# Shaping a nanobody against a DUF1844 domain-containing protein

The target, from a DUF1844 domain-containing protein of the PVC group: MPEASFSFFVTTLAMQATIALGDVPEPQTNKSQENLPQAKFIVDTLGMLQEKTKGNLTQEEAALIEGVLYELRMSYVQKTGGKK

The starting nanobody binder, numbered sequentially rather than by an antibody scheme: QVQLQESGGGSVQAGGSLKLSCAASGRTFSEYAIGWFRQAPGQDREFVATIYPSGRTRYADSVKGRFTISRDNAKNTGYLQMNSLKPEDTAVYYCAAARLVFPRYLGLVEYWGQGTQVTVSS

Predicted complex (target, then binder):
Amino acid sequence: MPEASFSFFVTTLAMQATIALGDVPEPQTNKSQENLPQAKFIVDTLGMLQEKTKGNLTQEEAALIEGVLYELRMSYVQKTGGKK
Amino acid sequence: QVQLQESGGGSVQAGGSLKLSCAASGRTFSEYAIGWFRQAPGQDREFVATIYPSGRTRYADSVKGRFTISRDNAKNTGYLQMNSLKPEDTAVYYCAAARLVFPRYLGLVEYWGQGTQVTVSS
């Protein structure tokens, strides 16, 4: 069991969002399906976490969640054909 | 477990082209994003491009419009077409496999290839 950390939690959510975006298949079924409402919920949750932790992250943690949000939001926008 | 082997590296004049291949052996490649990273002497390994199983692609700004990433899941192979090569593209190019590839965070890469040298002379 990996040690509990902000980075592990963020990457776990990021992985779940990537699956929900349909970019990577679900590990247990090996099937890809988009669930854009779930992807949006996870991305919004990460955004909320970034805001709630503002000023309380290491440089590495802040860079991680910033990079995760950037990539996931880009994918979400691409999947929805623009702004929602 | 996945093993990755790069090929297609070599020396080329500036303005030339090369096509790198990344062959995967072992388990299916289709569940992973394929990434390319590169490392020049004395530099950190930097992101070049990625393609997800969905076909979604992402490129570093320095290579946009010149490099094209692609994949052939039936052959368990990823490709990097490199056009309009510049001396600053000289590096060892590494194939990577991960569920998620971030340009500035390499800790999510699950498998690395051994690297292939690309040398671009002026």
């Amino acid at each position: 069991m990996p040690e509990a950390s902000f980075s592990f939690f963020v990457t776990t959510l990021a992985m779940q969002a990537t699956i929900a975006l349909g970019d990577v298949p679900e590990p247990q079924t090996n099937k890809s399906q988009e669930n854009l409402p779930q992807a949006k919920f996870i991305v919004d949750t990460l955004g909320m976490l970034q805001e709630k932790t503002k000023g309380n992250l290491t440089q590495e943690e802040a860079a991680l969640i910033e990079g995760v949000l950037y990539e996931l939001r880009m994918s979400y926008v691409q999947k929805t054909g623009g702004k929602k | 477990q996945v093993q990755l082997q790069e090929s297609g590296g070599g020396s080329v004049q500036a303005g030339g082209s090369l096509k790198l291949s990344c062959a995967a052996s072992g388990r299916t490649f289709s569940e992973y994003a394929i990434g390319w990273f590169r490392q020049a002497p004395g530099q950190d390994r930097e992101f070049v491009a990625t393609i997800y199983p969905s076909g979604r692609t992402r490129y570093a700004d320095s290579v946009k419009g010149r490099f094209t990433i692609s994949r052939d899941n039936a052959k368990n192979t990823g490709y990097l077409q490199m056009n309009s090569l510049k001396p600053e593209d000289t590096a060892v190019y590494y194939c990577a496999a991960a569920r998620l590839v971030f340009p500035r965070y390499l800790g999510l890469v699950e498998y690395w290839g051994q690297g292939t040298q690309v040398t671009v002379s002026s």

All structures and binding changes here are computed predictions, not measurements.

## CDR2 and its neighboring loops

Is predicted binding enhanced by giving the binder serine in place of Tyr52, alanine in place of Arg99 and arginine in place of Tyr105? Tyr52 touches target Asp23 and Val24, Arg99 target Met15, and Tyr105 target Leu64.

Result: No, diminished, so the starting design remains the baseline. The mutant cannot be placed reliably; lost nonpolar contact is one possible cause.

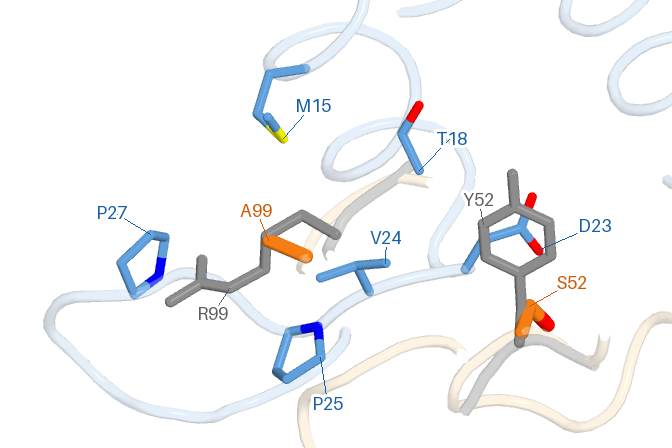
Alanine in place of Arg99 and serine in place of Tyr52, overlaid on the baseline near target Met15, Asp23 and Val24, with old side chains gray, new ones orange and target residues blue. Throughout, dashed lines are the polar contacts of just the one model drawn; the text counts only contacts that most of the models share.

How do serine in place of Glu31 and serine in place of Arg56 affect affinity? Glu31 grazes target Val24 and Pro25; Arg56 forms a salt bridge with target Asp23 and a hydrogen bond with target Ser75.

Result: No discernible effect on predicted affinity, and neither is kept. Binder Ser56 hydrogen-bonds to target Asp23 and Lys79, while binder Arg104 pairs with target Glu66, perhaps offsetting the lost bridge.

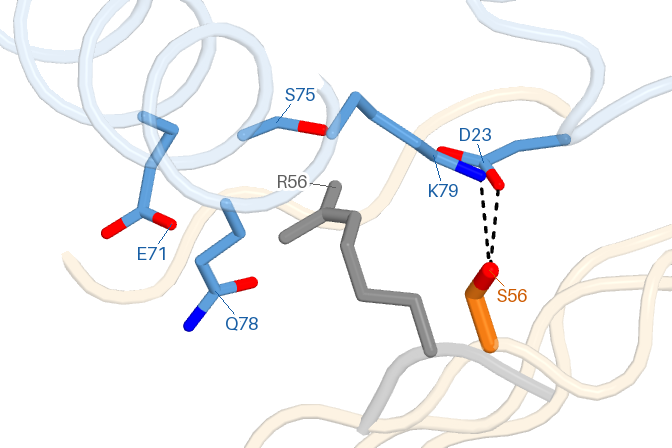
Serine in place of Arg56, near target Asp23, Ser75 and Lys79.

Is a mutant with isoleucine in place of Pro53 and asparagine in place of Pro103 a stronger binder? Pro53 rests against target Val24 and Pro25, and Pro103 against target Glu71.

Result: No, it is predicted to be weaker and is dropped. Its position is uncertain, but losing Pro53 may disturb the shape of CDR2.

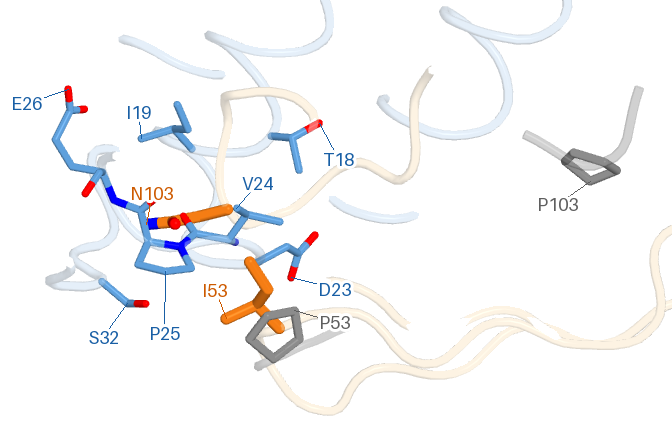
Isoleucine in place of Pro53 and asparagine in place of Pro103, overlaid on the baseline with target Val24 and Pro25.

Is binding enhanced by glutamine in place of Ser30, leucine in place of Arg56 and isoleucine in place of Leu108? Ser30 brushes target Pro25, Arg56 bonds with target Asp23 and Ser75, and Leu108 meets target Thr11.

Result: No, modelled binding is diminished, and the baseline stands. No dependable structure emerges, though leucine's inability to form side-chain hydrogen bonds at 56 may contribute.

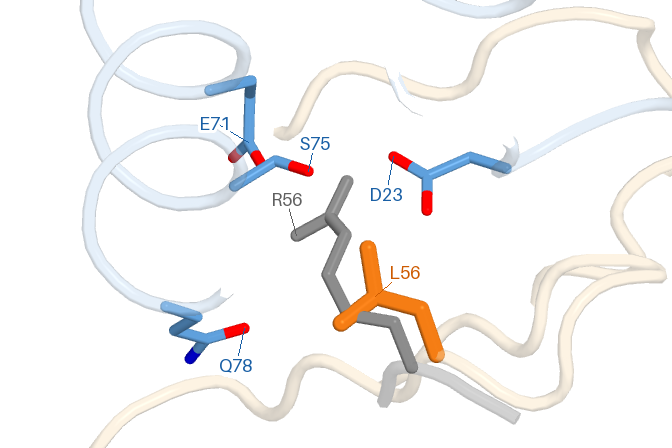
Leucine in place of Arg56, near target Asp23 and Ser75.

## The target's Thr11 to Thr18 helix and adjoining loop

What happens to affinity with phenylalanine in place of Arg99 and glutamine in place of Leu100? Arg99 lies against target Met15, and Leu100 against target Ala14 and Thr18.

Result: Predicted affinity decreases, and both are discarded. The new contacts are unclear, but a polar amide may suit this largely nonpolar patch poorly.

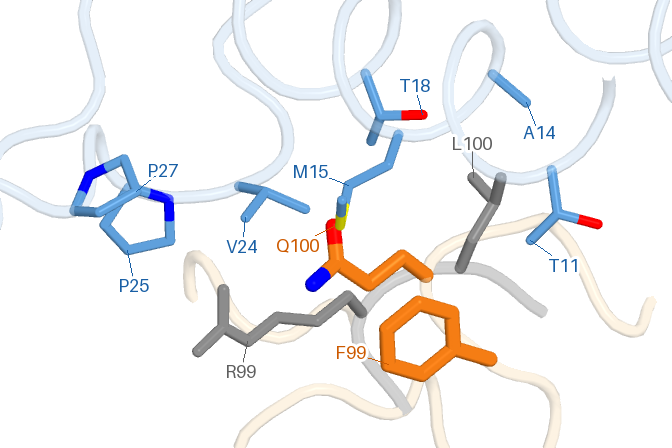
Glutamine in place of Leu100 and phenylalanine in place of Arg99, near target Ala14, Met15 and Thr18.

Do threonine in place of Ser54 and histidine in place of Leu108 make a stronger binder? Ser54 hydrogen-bonds to target Asp23, including backbone to backbone, and Leu108 touches target Thr11.

Result: No, a weaker one is predicted, so neither stays. Threonine's extra methyl group might crowd the close pairing, although no reliable structure confirms this.

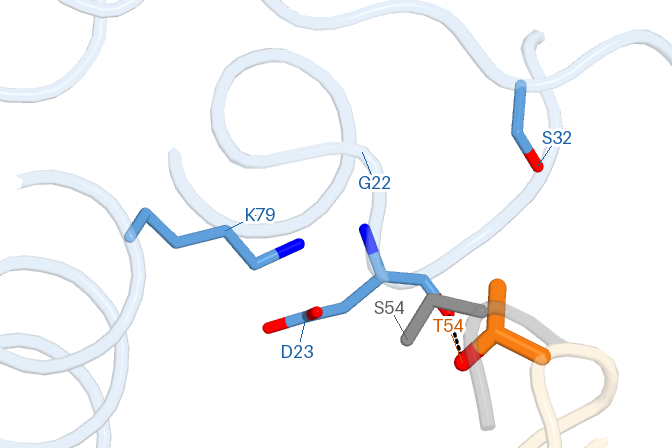
Threonine in place of Ser54, near target Gly22 and Asp23.

Is binding enhanced by asparagine in place of Ser54, histidine in place of Arg56 and glutamine in place of Leu108? Ser54 and Arg56 both hold target Asp23, while Leu108 contacts target Thr11.

Result: No, computed binding is diminished, and the mutant is set aside. Its placement is unresolved; changing two partners of target Asp23 together may be costly.

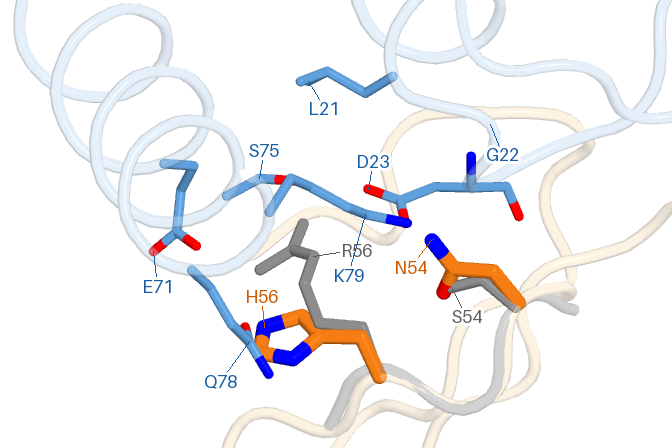
Histidine in place of Arg56 and asparagine in place of Ser54, overlaid on the baseline near target Asp23 and Ser75.

How does affinity respond to asparagine in place of Glu31, lysine in place of Leu100 and glutamine in place of Leu108? Glu31 skims target Val24 and Pro25, and the leucines together cover target Thr11, Ala14 and Thr18.

Result: Predicted affinity decreases, and the baseline holds. The geometry is uncertain, but burying charged or polar groups against this helix could cost favorable interactions with water.

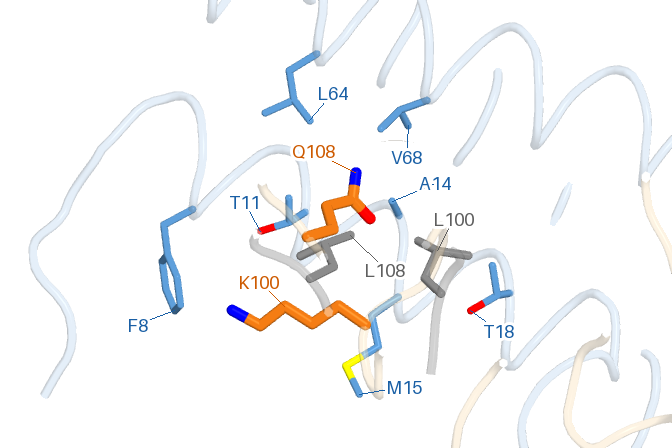
Lysine in place of Leu100 and glutamine in place of Leu108, near target Thr11, Ala14 and Thr18.

## The rim and the aromatic contacts

Is the binder stronger with leucine in place of Tyr32, serine in place of Ala98 and proline in place of Leu106? None of the original residues touches the target consistently.

Result: No, it is predicted to be equivalent and is not adopted. The replacements also lack steady contacts. Binder Glu31 reaches target Asn30, and binder Tyr105 hydrogen-bonds to the backbone of target Ala63, without evident benefit.

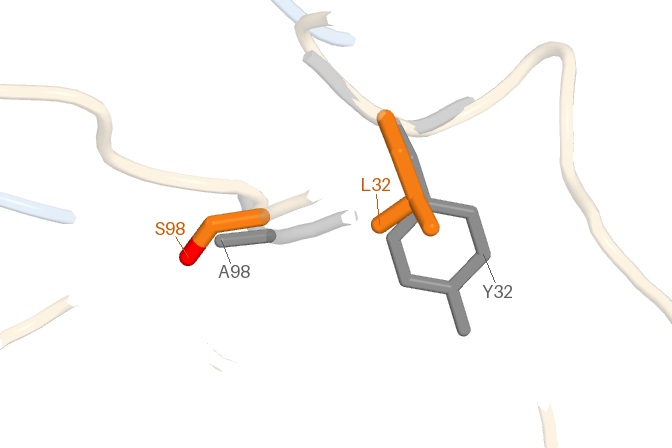
Leucine in place of Tyr32 and serine in place of Ala98, with no target residue close enough to draw.

Is binding enhanced by methionine in place of Tyr52 and asparagine in place of Pro103? Tyr52 leans on target Asp23 and Val24, and Pro103 on target Glu71.

Result: No, predicted binding is diminished, and neither is retained. No clear arrangement emerges; flexible methionine may be a poor substitute for a flat ring.

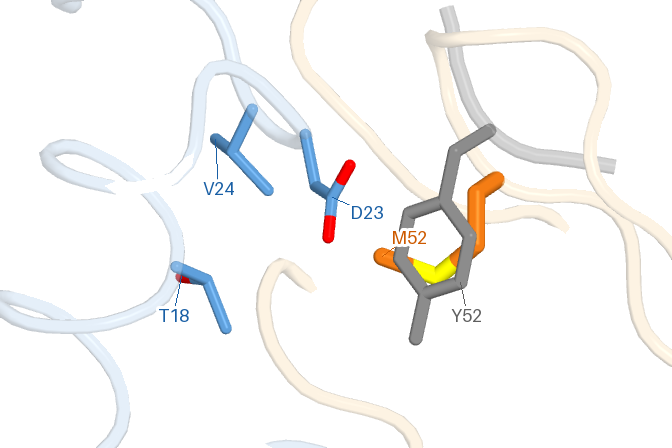
Methionine in place of Tyr52, near target Thr18, Asp23 and Val24.

What is the effect of aspartate in place of Tyr52, asparagine in place of Tyr105 and isoleucine in place of Leu108? Tyr52 contacts target Asp23 and Val24, Tyr105 target Leu64, and Leu108 target Thr11.

Result: Computed affinity decreases, leaving the baseline unchanged. Repulsion between binder Asp52 and target Asp23 is plausible, though the complex is too uncertain to show it.

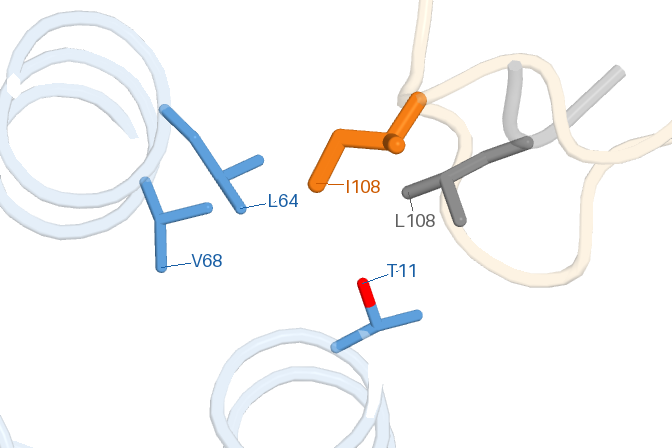
Isoleucine in place of Leu108, near target Thr11, Leu64 and Val68.

Do histidine in place of Glu31, glycine in place of Ser54 and glutamine in place of Phe102 give a stronger binder? Glu31 grazes target Val24 and Pro25, Ser54 bonds with target Asp23, and Phe102 covers target Val68 and Glu71.

Result: No, the prediction is weaker, and all three are dropped. Without a trustworthy structure, a looser CDR2 and the lost aromatic surface both remain possible causes.

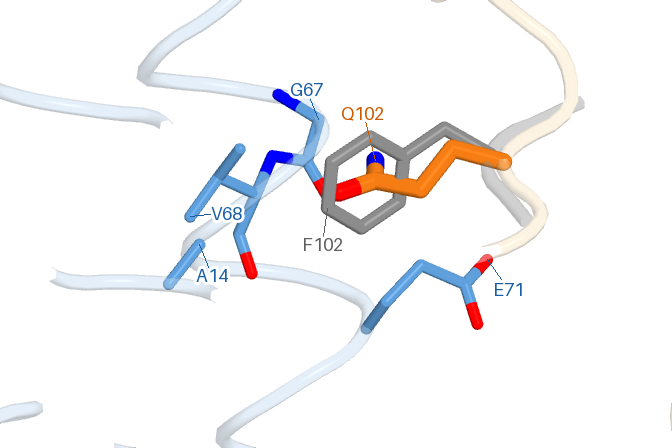
Glutamine in place of Phe102, overlaid on the baseline near target Val68 and Glu71.

Is binding enhanced by leucine in place of Glu31 and valine in place of Tyr105? Glu31 only brushes target Val24 and Pro25, while Tyr105 rests on target Leu64.

Result: Yes, predicted binding is enhanced, and this mutant becomes the baseline. Binder Leu31 settles against target Pro25 and Asn30, and Val105 against target Gly67. Binder Arg56 gains a hydrogen bond to target Gln78, and Phe102 reaches target Leu72. Leucine plausibly suits proline's nonpolar ring, while compact valine may fit where glycine leaves room. Either mutation could be responsible.

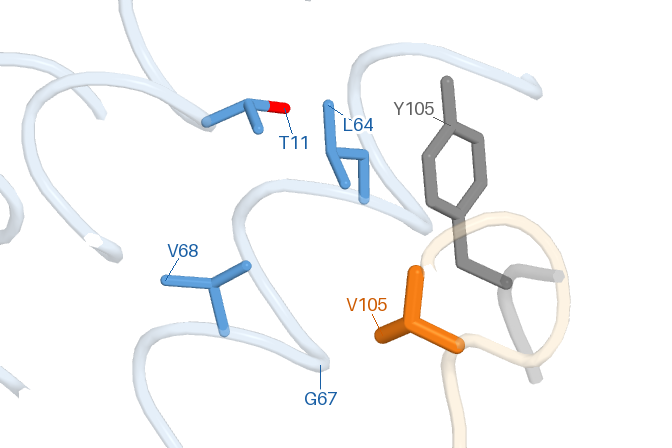
Valine in place of Tyr105, near target Leu64, Gly67 and Val68.

## CDR3 across the target's helices

How do arginine in place of Leu100 and isoleucine in place of Val105 affect affinity? Leu100 now touches target Ala14, Met15 and Thr18, and Val105 touches target Gly67.

Result: Predicted affinity decreases sharply, and neither is kept. The mutant has no dependable placement. Every polar or charged replacement tried for Leu100 accompanies a loss, suggesting a need for hydrophobicity, although isoleucine may contribute here.

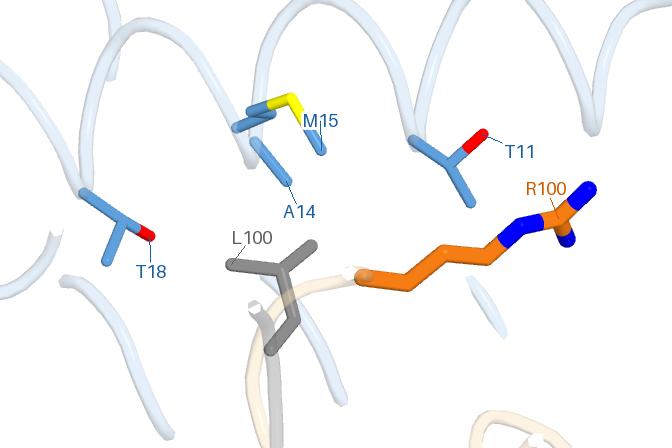
Arginine in place of Leu100, near target Ala14, Met15 and Thr18.

Is a mutant with isoleucine in place of both Tyr52 and Phe102 stronger than the baseline? Tyr52 contacts target Thr18, Asp23 and Val24, while Phe102 spans target Val68, Glu71 and Leu72.

Result: No, it is modelled as weaker, so both rings stay. Binder Ile52 touches only target Asp23, and Ile102 meets target Gly67 and Val68. Despite gains elsewhere, binder Ser54 loses a hydrogen bond to target Asp23, and Arg56 loses packing against target Asp23 and Ser75. The smaller, branched side chains probably cannot span the same surfaces.

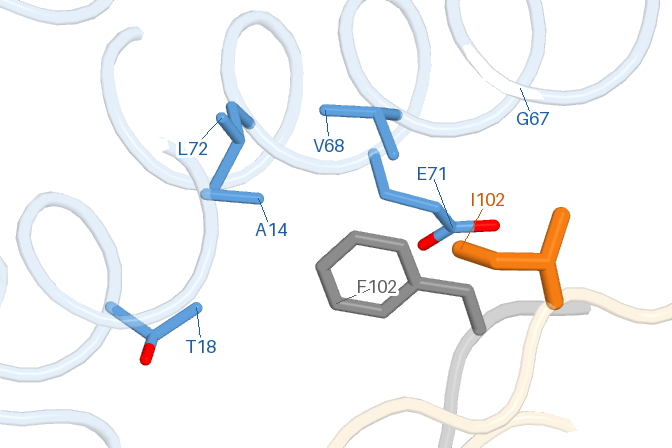
Isoleucine in place of Phe102, near target Gly67, Val68, Glu71 and Leu72.

Is binding enhanced by glycine in place of Ala98, glutamine in place of Leu106 and tyrosine in place of Leu108? Ala98 and Leu106 lack steady target contacts, and Leu108 now just grazes target Thr11.

Result: Yes, computed binding is enhanced, and all three enter the baseline. Binder Tyr108 hydrogen-bonds to target Ser7 and lies against target Thr11 and Leu64. Binder Arg58 gains contact with target Met74, although Ser54 loses its hydrogen bonds to target Asp23. Tyrosine's reach may help, or Gly98 and Gln106, still without steady contacts, may reshape the loop.

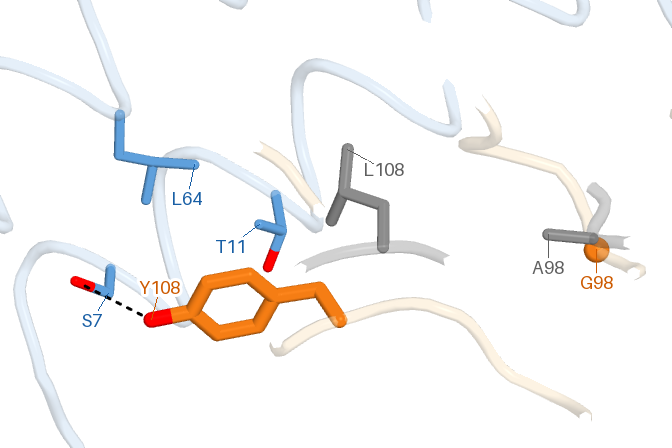
Tyrosine in place of Leu108 and glycine in place of Ala98, with target Ser7, Thr11 and Leu64.

What happens to affinity with serine in place of Ala33, alanine in place of Pro103 and leucine in place of Tyr108? Ala33 skims target Val24, Pro103 touches target Glu71, and Tyr108 contacts target Ser7, Thr11 and Leu64.

Result: Predicted affinity increases, and the mutant becomes the baseline. Binder Ser33 still skims target Val24, and Leu108 retains only target Thr11. The backbone of binder Ala103 hydrogen-bonds to target Glu71, plausibly because alanine has the backbone NH that proline lacks. Binder Tyr52 also bonds to that glutamate, and Ser54 regains its backbone pairing with target Asp23. These gains may outweigh losses such as the salt bridge from binder Arg104 to target Glu66, but no single mutation can be credited.

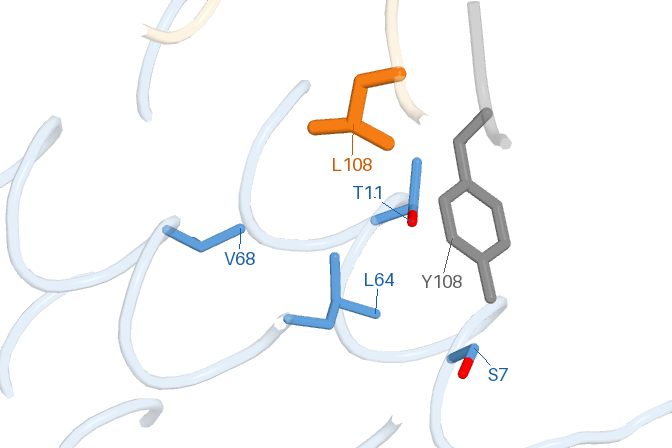
Leucine in place of Tyr108, near target Ser7, Thr11 and Leu64.

## The whole interface

This last mutant is the best design overall, with a confidently modelled interface and far better predicted binding than the start. It carries Leu31, Ser33, Gly98, Ala103, Val105 and Gln106, with position 108 back to leucine.

Its sequence: QVQLQESGGGSVQAGGSLKLSCAASGRTFSLYSIGWFRQAPGQDREFVATIYPSGRTRYADSVKGRFTISRDNAKNTGYLQMNSLKPEDTAVYYCAAGRLVFARVQGLVEYWGQGTQVTVSS

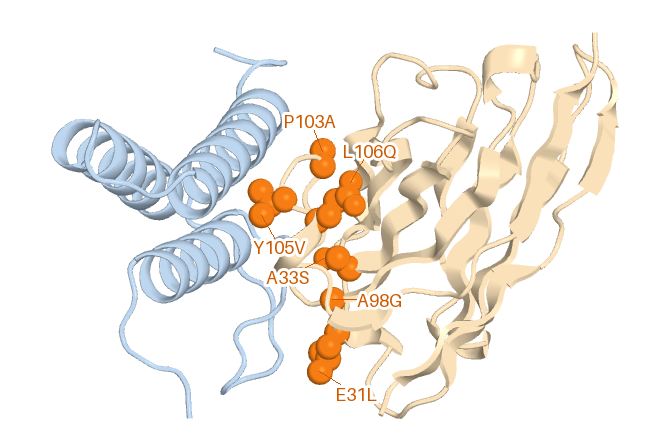
The final complex, with the target pale blue, the binder pale orange and side chains that differ from the start as orange spheres.

Because every mutant combines mutations, preferences at individual positions are inferences. The predictions favor a hydrophobic CDR3 face: leucine at 100 against target Ala14, Met15 and Thr18, phenylalanine at 102 across target Val68, Glu71 and Leu72, and compact valine at 105 over target Gly67. At the edges, they accommodate leucine at binder position 31 and either leucine or tyrosine at 108.

They also favor partners for two acidic target residues. Target Asp23 takes binder Ser54 and Arg56, though serine is tolerated at 56, with binder Pro53 against the neighboring target Val24 and Pro25. Target Glu71 takes binder Arg58, Tyr52 and an available backbone NH at 103.

The predictions argue against polar or charged residues at binder position 100, removing the rings at 52 and 102, disturbing Pro53 or Ser54, and placing asparagine at 103 or strongly polar side chains at 105.